Scientist: A glutamate sits on a loop of the target, flanked by hydrophobic residues. The protein is a lipocalin/cytosolic fatty-acid binding domain-containing protein from butterflies (Papilionoidea), and the design is a 94-residue minibinder.

Target: MAYFGKVFTLEKNENFEGFINSLGLPKEKVDSYVKSKSSQKIEKDGDGYIITSTTSLGVTEMKFKPGVEFDQQLVPEIVTKNVITVDGDKFTQVQKAGGKTITYVREFSPDNLVVTITSDFWDGVAKRIYV

Starting binder: MSEKAKEFLKKVAEAKESGEFKQGINRLVAFKRGDRIIFIEVMYDEDEGAYWLFLARLKEGEVAFNYDEYKRIEPEDLLDEVREALEDALRELQ

Predicted starting complex, target first:
């Protein structure tokens, strides 16, 4: 696929501040997340994938196989449970953290990446558009 | 302080000297005793020219969505304030 190995850089947010505000964070933290730069890429890894992201937390990797639960660590003591399912160019990540669920739908194309964010604790929809 | 806390303080000092905080790269640490976790995050606010220290108290299985405490720190006070927060966190978890 033409998008494997391509670095997509955040160009635009839609309603992302609404999502971040729903987390109940201090204003300074909200402003930091809304303004932060972000990039990501996806690569094949055998019968699985690696998503590499660059954010204010540094560079992180998610290595996964479709439908197989994996852990993602903020620090060793704080771990989220994740499953990513794949339907063509659409990668749906369900992340469970502290009894809450966040869903990231990544839709890849040769020219962009659109990430749609929903959750079970906020009634809005946010989008992040990468080029 | 514990070795983990000393190591974190060193990482904060290094990030300040190297300019990594100004590049928007935060520093994070957690301490755990039983099912209790104290999470600390340090970041730089470029608009204010100052640092922020965020602290969350969590149970095992939780994530830091809500911070219990947060404090603005002038650059010259960063290491002293982070040291104090680390010492207080370790004392609280005793």
């Amino acid at each position: 696929m033409a998008y494997f190995g391509k670095v997509f850089t955040l160009e635009k947010n839609e309603n992302f501040e609404g999502f971040i505000n729903s987390l109940g964070l201090p204003k300074e933290k909200v402003d930091s997340y809304v303004k932060s730069k972000s990039s990501q890429k996806i690569e094949k890894d055998g019968d699985g994938y690696i998503i590499t992201s660059t954010t204010s937390l540094g560079v992180t990797e998610m290595k996964f196989k479709p439908g197989v639960e994996f852990d993602q660590q903020l620090v060793p003591e704080i771990v989220t449970k994740n499953v990513i399912t794949v339907d063509g160019d659409k990668f749906t990540q369900v992340q469970k953290a502290g009894g809450k669920t966040i869903t990231y739908v990544r839709e890849f194309s040769p020219d962009n990446l659109v990430v749609t964010i929903t959750s079970d604790f906020w009634d809005g929809v946010a989008k992040r558009i990468y080029v | 302080m514990s070795e983990k806390a000393k190591e974190f303080l060193k990482k904060v000092a290094e990030a300040k000297e190297s300019g990594e905080f100004k590049q928007g790269i935060n520093r994070l640490v957690a301490f755990k005793r039983g099912d209790r976790i104290i999470f600390i995050e340090v970041m730089y606010d470029e608009d204010e020219g100052a640092y922020w220290l965020f602290l969350a108290r969590l149970k095992e299985g939780e994530v830091a969505f809500n911070y219990d405490e947060y404090k603005r720190i002038e650059p010259e006070d960063l290491l002293d304030e982070v040291r104090e927060a680390l010492e207080d966190a370790l004392r609280e978890l005793q």

Colleague: That glutamate is the target's E77. Every structure and every effect on binding here comes from computation, with nothing measured.

Scientist: Take K4R/A30G/Y67K. Binder K4 forms a salt bridge with E77, A30 rests against it, and Y67 covers target L25, P26 and K29. What happens?

Colleague: The variant is far less likely to bind, by the model, and has no reliable placement. Lysine at 67 may be repelled by target K29, though any of the edits could contribute.

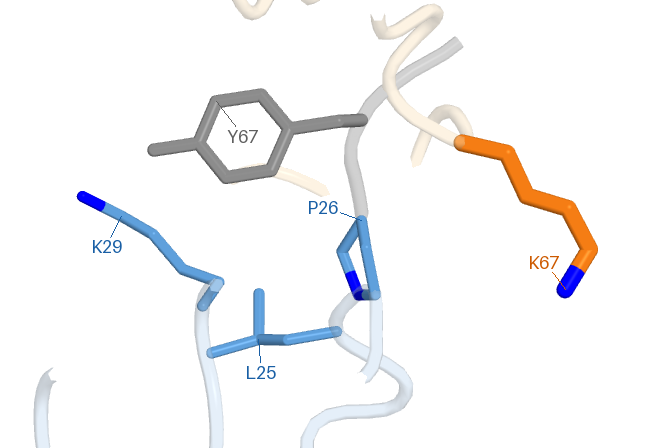
Y67K near target L25, P26 and K29, overlaid on the earlier pose, with the old side chain gray, the new one orange and target residues blue. Throughout, dashed lines are the polar contacts of just the one model drawn; the text follows the consensus of the predictions, so the two can differ.

Scientist: And L28F/E41A/Y67R? L28 touches target L57 and L74, E41 pairs with target K29, and Y67 lies beside that lysine.

Colleague: It is a much poorer predicted binder, with no dependable pose. Removing an acid and adding a base near K29 plausibly spoils the charge balance.

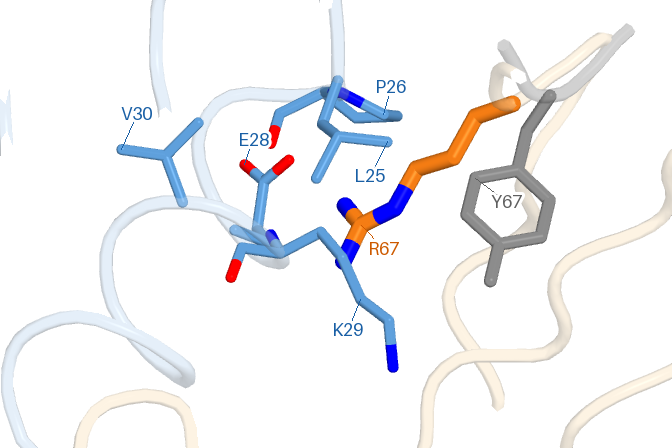
Y67R overlaid on the earlier pose, with target L25, P26, E28, K29 and V30.

Scientist: What about L28F/V29Q/D47E? Besides L28's hydrophobic contacts, V29 grazes target V75 and D47 forms a salt bridge with target K35.

Colleague: The predicted effect is strongly negative, and the binding geometry is uncertain. L28F recurs, so its ring may be too bulky, but it never appears alone.

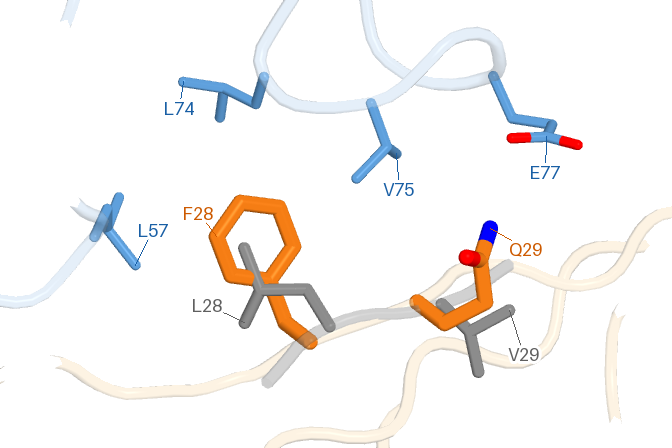
L28F and V29Q with target L57, L74, V75 and E77.

Scientist: Y70E changes a strand residue lying against target P26. How does it fare?

Colleague: It is predicted to be harmless, with no clear gain. The glutamate still touches P26, though near the like-charged target E28, so the ring seems dispensable. The parent sequence stays.

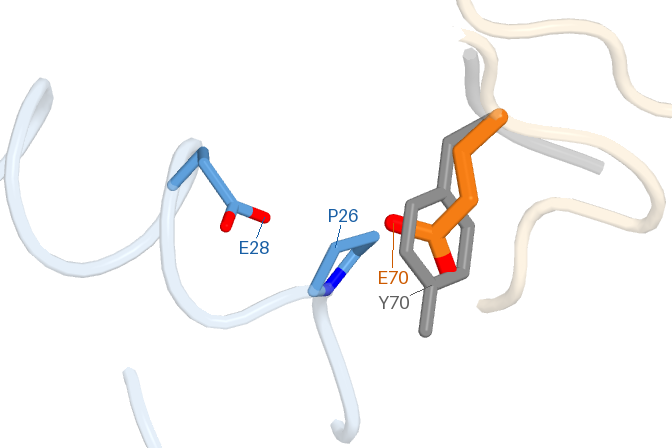
Y70E with target P26 and E28.

Scientist: Consider A30G/L58Y/Y67L. A30 meets target E77, L58 meets I78, and Y67 spans L25, P26 and K29.

Colleague: This is predicted to be very harmful, and no trustworthy complex emerges. Glycine may loosen the strand, tyrosine may crowd I78, or leucine may cover too little.

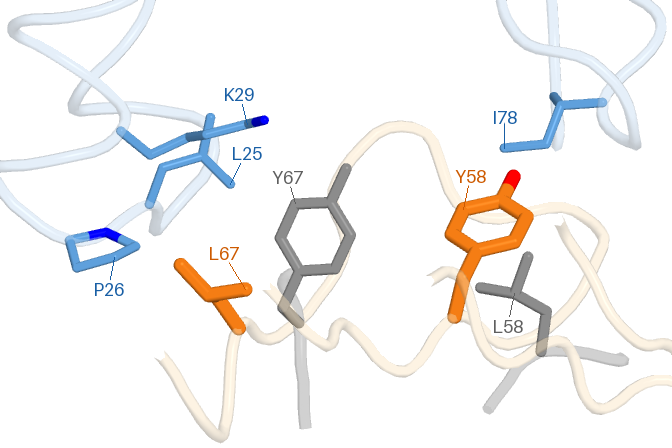
Y67L and L58Y with target L25, P26, K29 and I78.

Scientist: E60K reverses a charge on a loop with no consistent target contact. Does that matter?

Colleague: The predicted effect is about neutral. The lysine finds no lasting partner either, which probably explains it, and the edit is not kept.

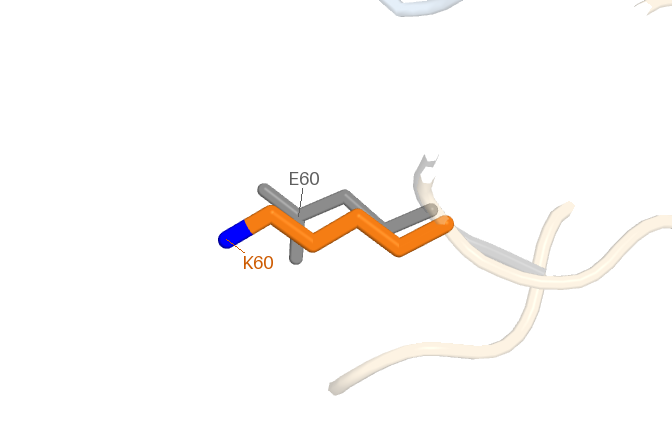
E60K, with no target residue close enough to draw.

Scientist: How about A30L/F39I/F65Y? A30 adjoins target E77, F39 sits on L74, V75 and I78, and F65 on L23 and K100.

Colleague: By the model, binding becomes far less likely, with no settled pose. Isoleucine may cover the hydrophobic patch less well than a ring, but the other edits could matter as much.

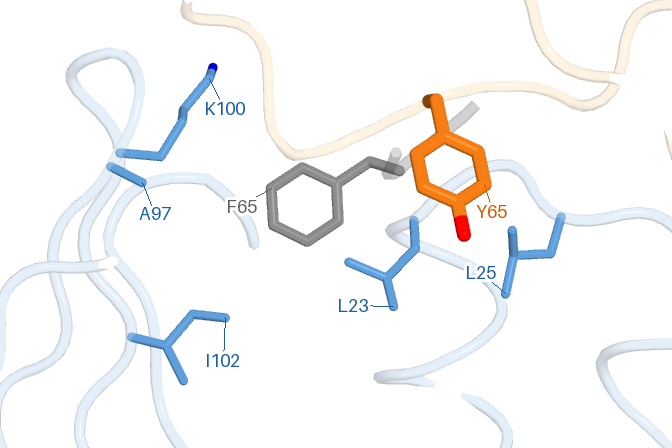
F65Y with target L23, L25, A97, K100 and I102.

Scientist: In A30E/K32M/D47A, the first two original residues touch target E77, and D47 pairs with K35. The result?

Colleague: A far poorer predicted binder, which the model cannot place with confidence. Adding an acid and removing a base beside E77 probably creates repulsion.

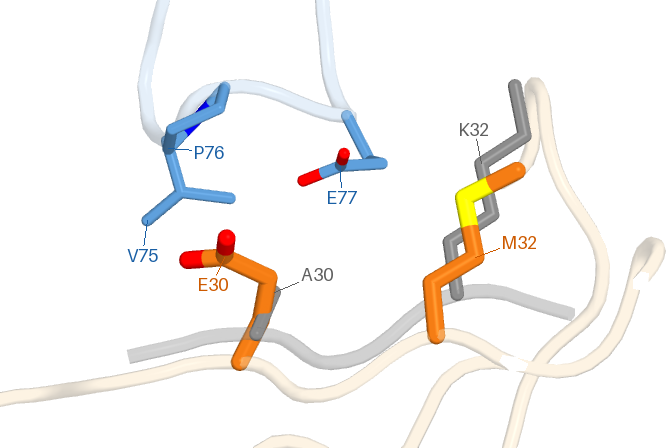
A30E and K32M with target V75, P76 and E77.

Scientist: Then L28M/D47W/Y70E, where the old residues contact target L57 and L74, K35, and P26, respectively?

Colleague: This variant is more likely to bind, by the model, and becomes the parent sequence. M28 keeps both leucine contacts, W47 only brushes K35, and E70 lies near target E28. The salt bridge at 47 thus seems optional. Flexible methionine may fit better, but its effect is not isolated.

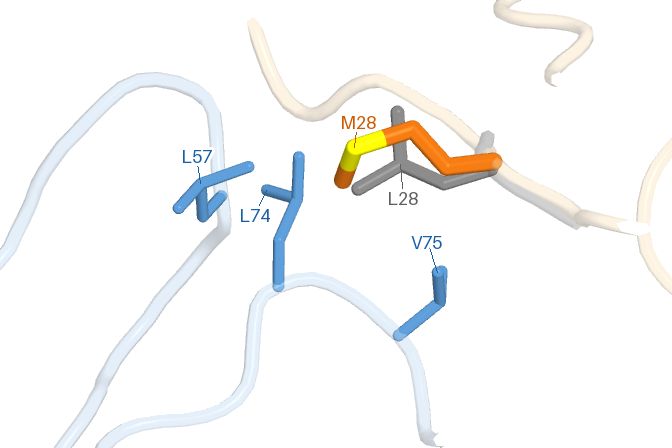
L28M with target L57, L74 and V75.

Scientist: What of I25L/A64P/E69D? I25 skims target S56, L57 and G58, while A64 and E69 have no regular partners.

Colleague: The predicted effect is positive, and all three edits carry forward. L25 lightly touches target T55, S56 and G58, and D69 remains unengaged. P64 now meets L74 and I78, so it may add hydrophobic contact while stiffening its loop, although credit is shared.

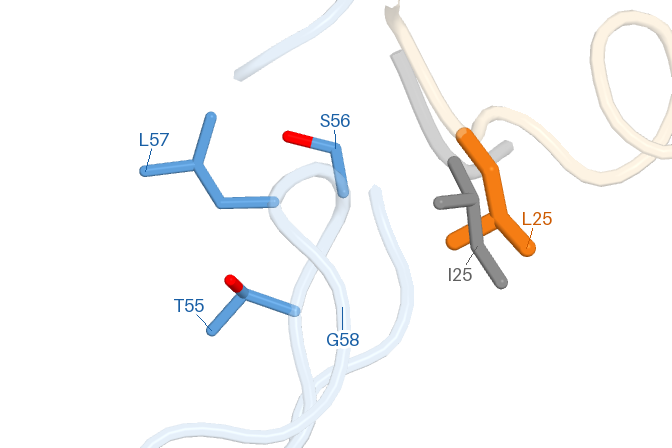
I25L with target T55, S56, L57 and G58.

Scientist: Now M43S/G61L/V63N. M43 lies along target E28, K29 and S32, G61 just reaches G98, and V63 touches I78 and A97.

Colleague: The combination is predicted to be very harmful. S43 loses its contacts, N63 merely grazes target L23, and binder F65 leaves K100. L61 gains a backbone hydrogen bond to G98 and binder M28 reaches V75, but these apparently cannot replace the lost nonpolar packing.

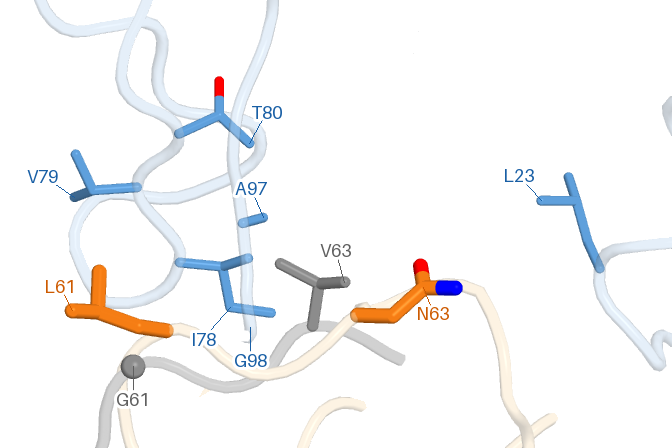
V63N and G61L with target L23, I78, V79, T80, A97 and G98.

Scientist: N26T alters a loop residue whose backbone hydrogen-bonds to that of target S56. What follows?

Colleague: It is a better predicted binder and the new parent sequence. The same bond persists, so contacts do not explain the gain. Branched threonine might steady the loop.

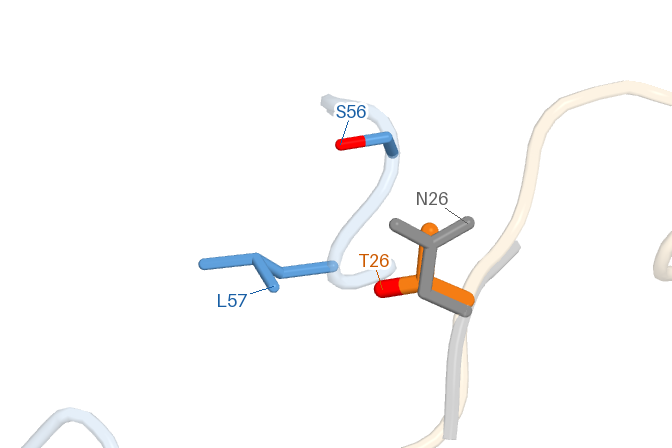
N26T with target S56 and L57.

Scientist: And M28N/F39L/E62R? M28 touches target L57 and L74, F39 covers L74, V75 and I78, and E62 skirts I78 and G98.

Colleague: The predicted effect is sharply negative, leaving no credible pose. A polar residue at 28 and a smaller one at 39 probably undermine the same hydrophobic patch.

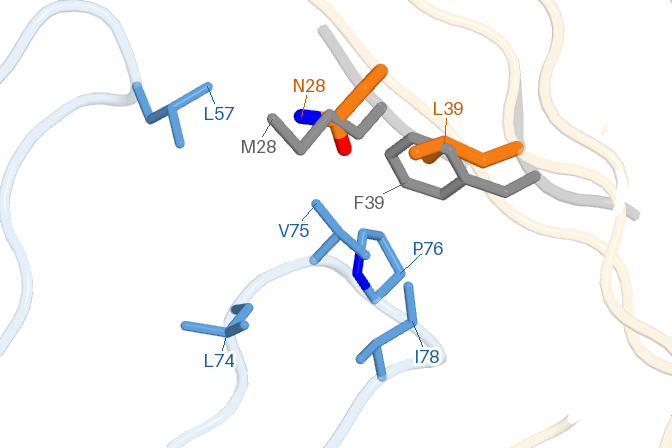
M28N and F39L with target L57, L74, V75, P76 and I78.

Scientist: Take A30S/V63L/N66R. A30 abuts target E77, V63 contacts I78 and A97, and N66 hydrogen-bonds to the backbone of G24.

Colleague: The model makes this much less likely to bind, even though S30 hydrogen-bonds to E77 and binder G61 bonds to G98's backbone. L63 trades I78 for T80, and R66 loses G24. Those losses may outweigh the new bonds.

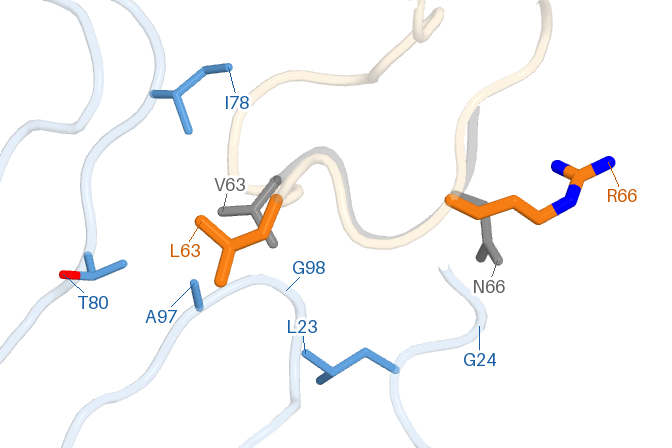
V63L and N66R with target L23, G24, I78, T80, A97 and G98.

Scientist: What about K4R/V63P/Y67F? K4 pairs with target E77, V63 touches I78 and A97, and Y67 covers L25, P26 and K29.

Colleague: It is a poorer predicted binder. R4 and F67 preserve their contacts, but P63 loses I78. Binder E41 and F65 also lose packing against K29 and K100, despite gains at target V75, E77 and G98. Proline may reshape the loop, though the cause is not isolated.

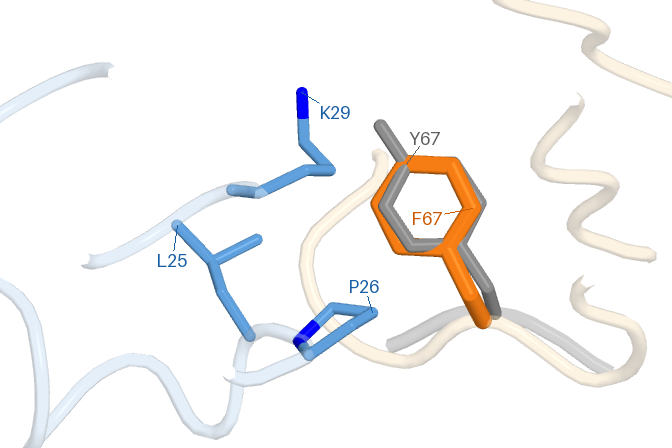
Y67F with target L25, P26 and K29.

Scientist: Then T26N/M28V/G61H? T26 bonds to target S56's backbone, M28 meets L57 and L74, and G61 brushes G98.

Colleague: This is predicted to be harmful. Contacts at 26 and 61 hold, V28 exchanges L74 for V75, and binder E48 approaches the like-charged target E28. Undoing the helpful threonine probably contributes, and valine may be too short.

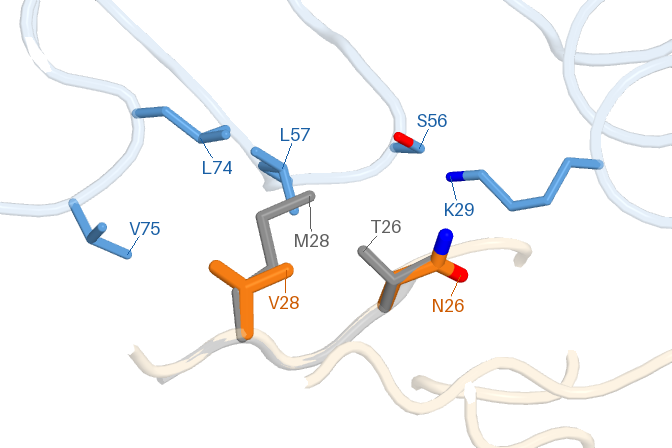
M28V and T26N with target K29, S56, L57, L74 and V75.

Scientist: F54V changes a strand residue resting on target P26 and K29. What does that do?

Colleague: The variant is far less likely to bind, by the model. V54 has no lasting contact and binder F39 loses V75, although binder I37 gains E77 and G61 bonds to G98. The ring probably fills space that valine cannot reach.

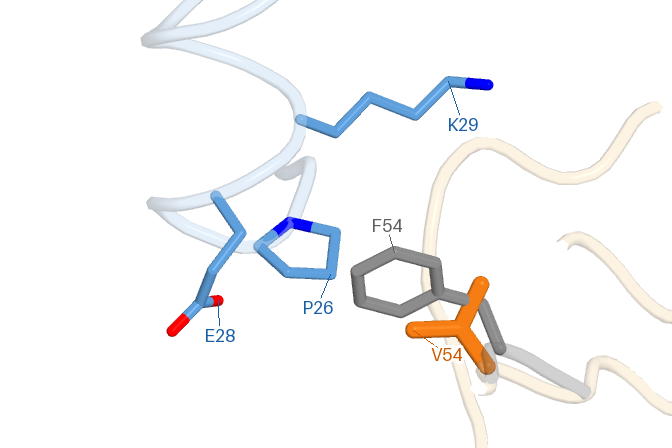
F54V with target P26, E28 and K29.

Scientist: And M28F/I37N/F65I? M28 contacts target L57 and L74, I37 grazes E77, and F65 lies on L23 and K100.

Colleague: The predicted effect is strongly negative, with no convincing pose. Phenylalanine at 28 again accompanies that result, though losing the ring at 65 or making a strand position polar could also be responsible.

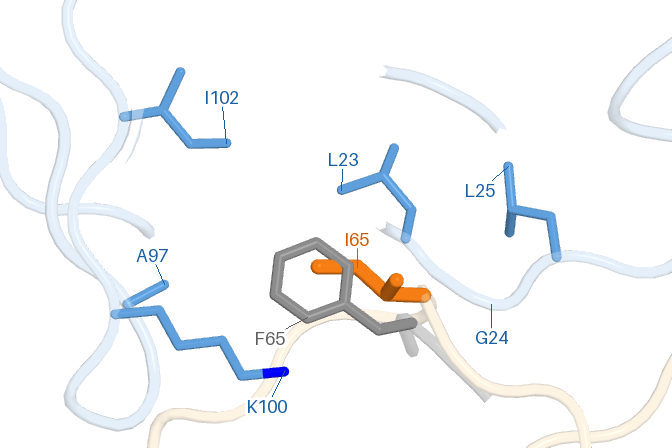
F65I with target L23, G24, L25, A97, K100 and I102.

Scientist: Which design comes out best overall?

Colleague: The one carrying I25L/N26T/L28M/D47W/A64P/E69D/Y70E. It is a far better predicted binder than the start, with a confidently modelled interface.

Final binder: MSEKAKEFLKKVAEAKESGEFKQGLTRMVAFKRGDRIIFIEVMYDEWEGAYWLFLARLKEGEVPFNYDDEKRIEPEDLLDEVREALEDALRELQ

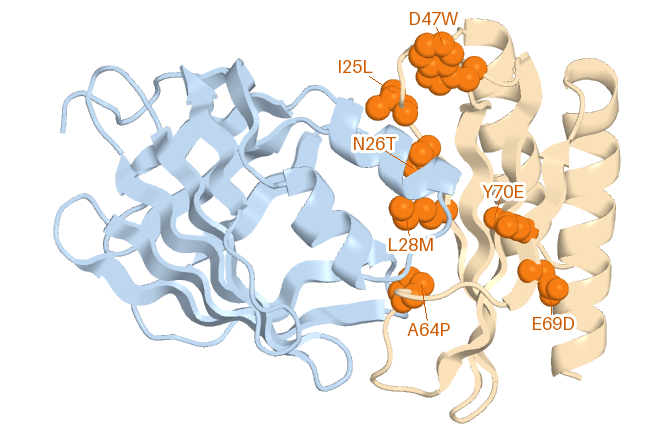
The final complex, with the target pale blue, the binder pale orange and side chains that differ from the start as orange spheres.

Scientist: So what does this target want from a binder?

Colleague: The predictions favor hydrophobic cover for target L57, L74, V75 and I78, supplied by binder M28, F39, L58, V63 and P64. They favor aromatic rings at binder 54 and 67 over target P26 and K29, and at 65 against L23 and K100, with M43 along the helix. Around these, they favor K4, A30 and K32 beside target E77, E41 opposite K29, threonine at 26 by S56, and N66 bonding to G24. Binder 60 and 70 appear tolerant.

The predictions disfavor shrinking F54. Less certainly, because those edits come in groups, they disfavor aromatic or polar residues at 28, smaller ones at 39, replacing V63, acids beside target E77 and bases beside target K29.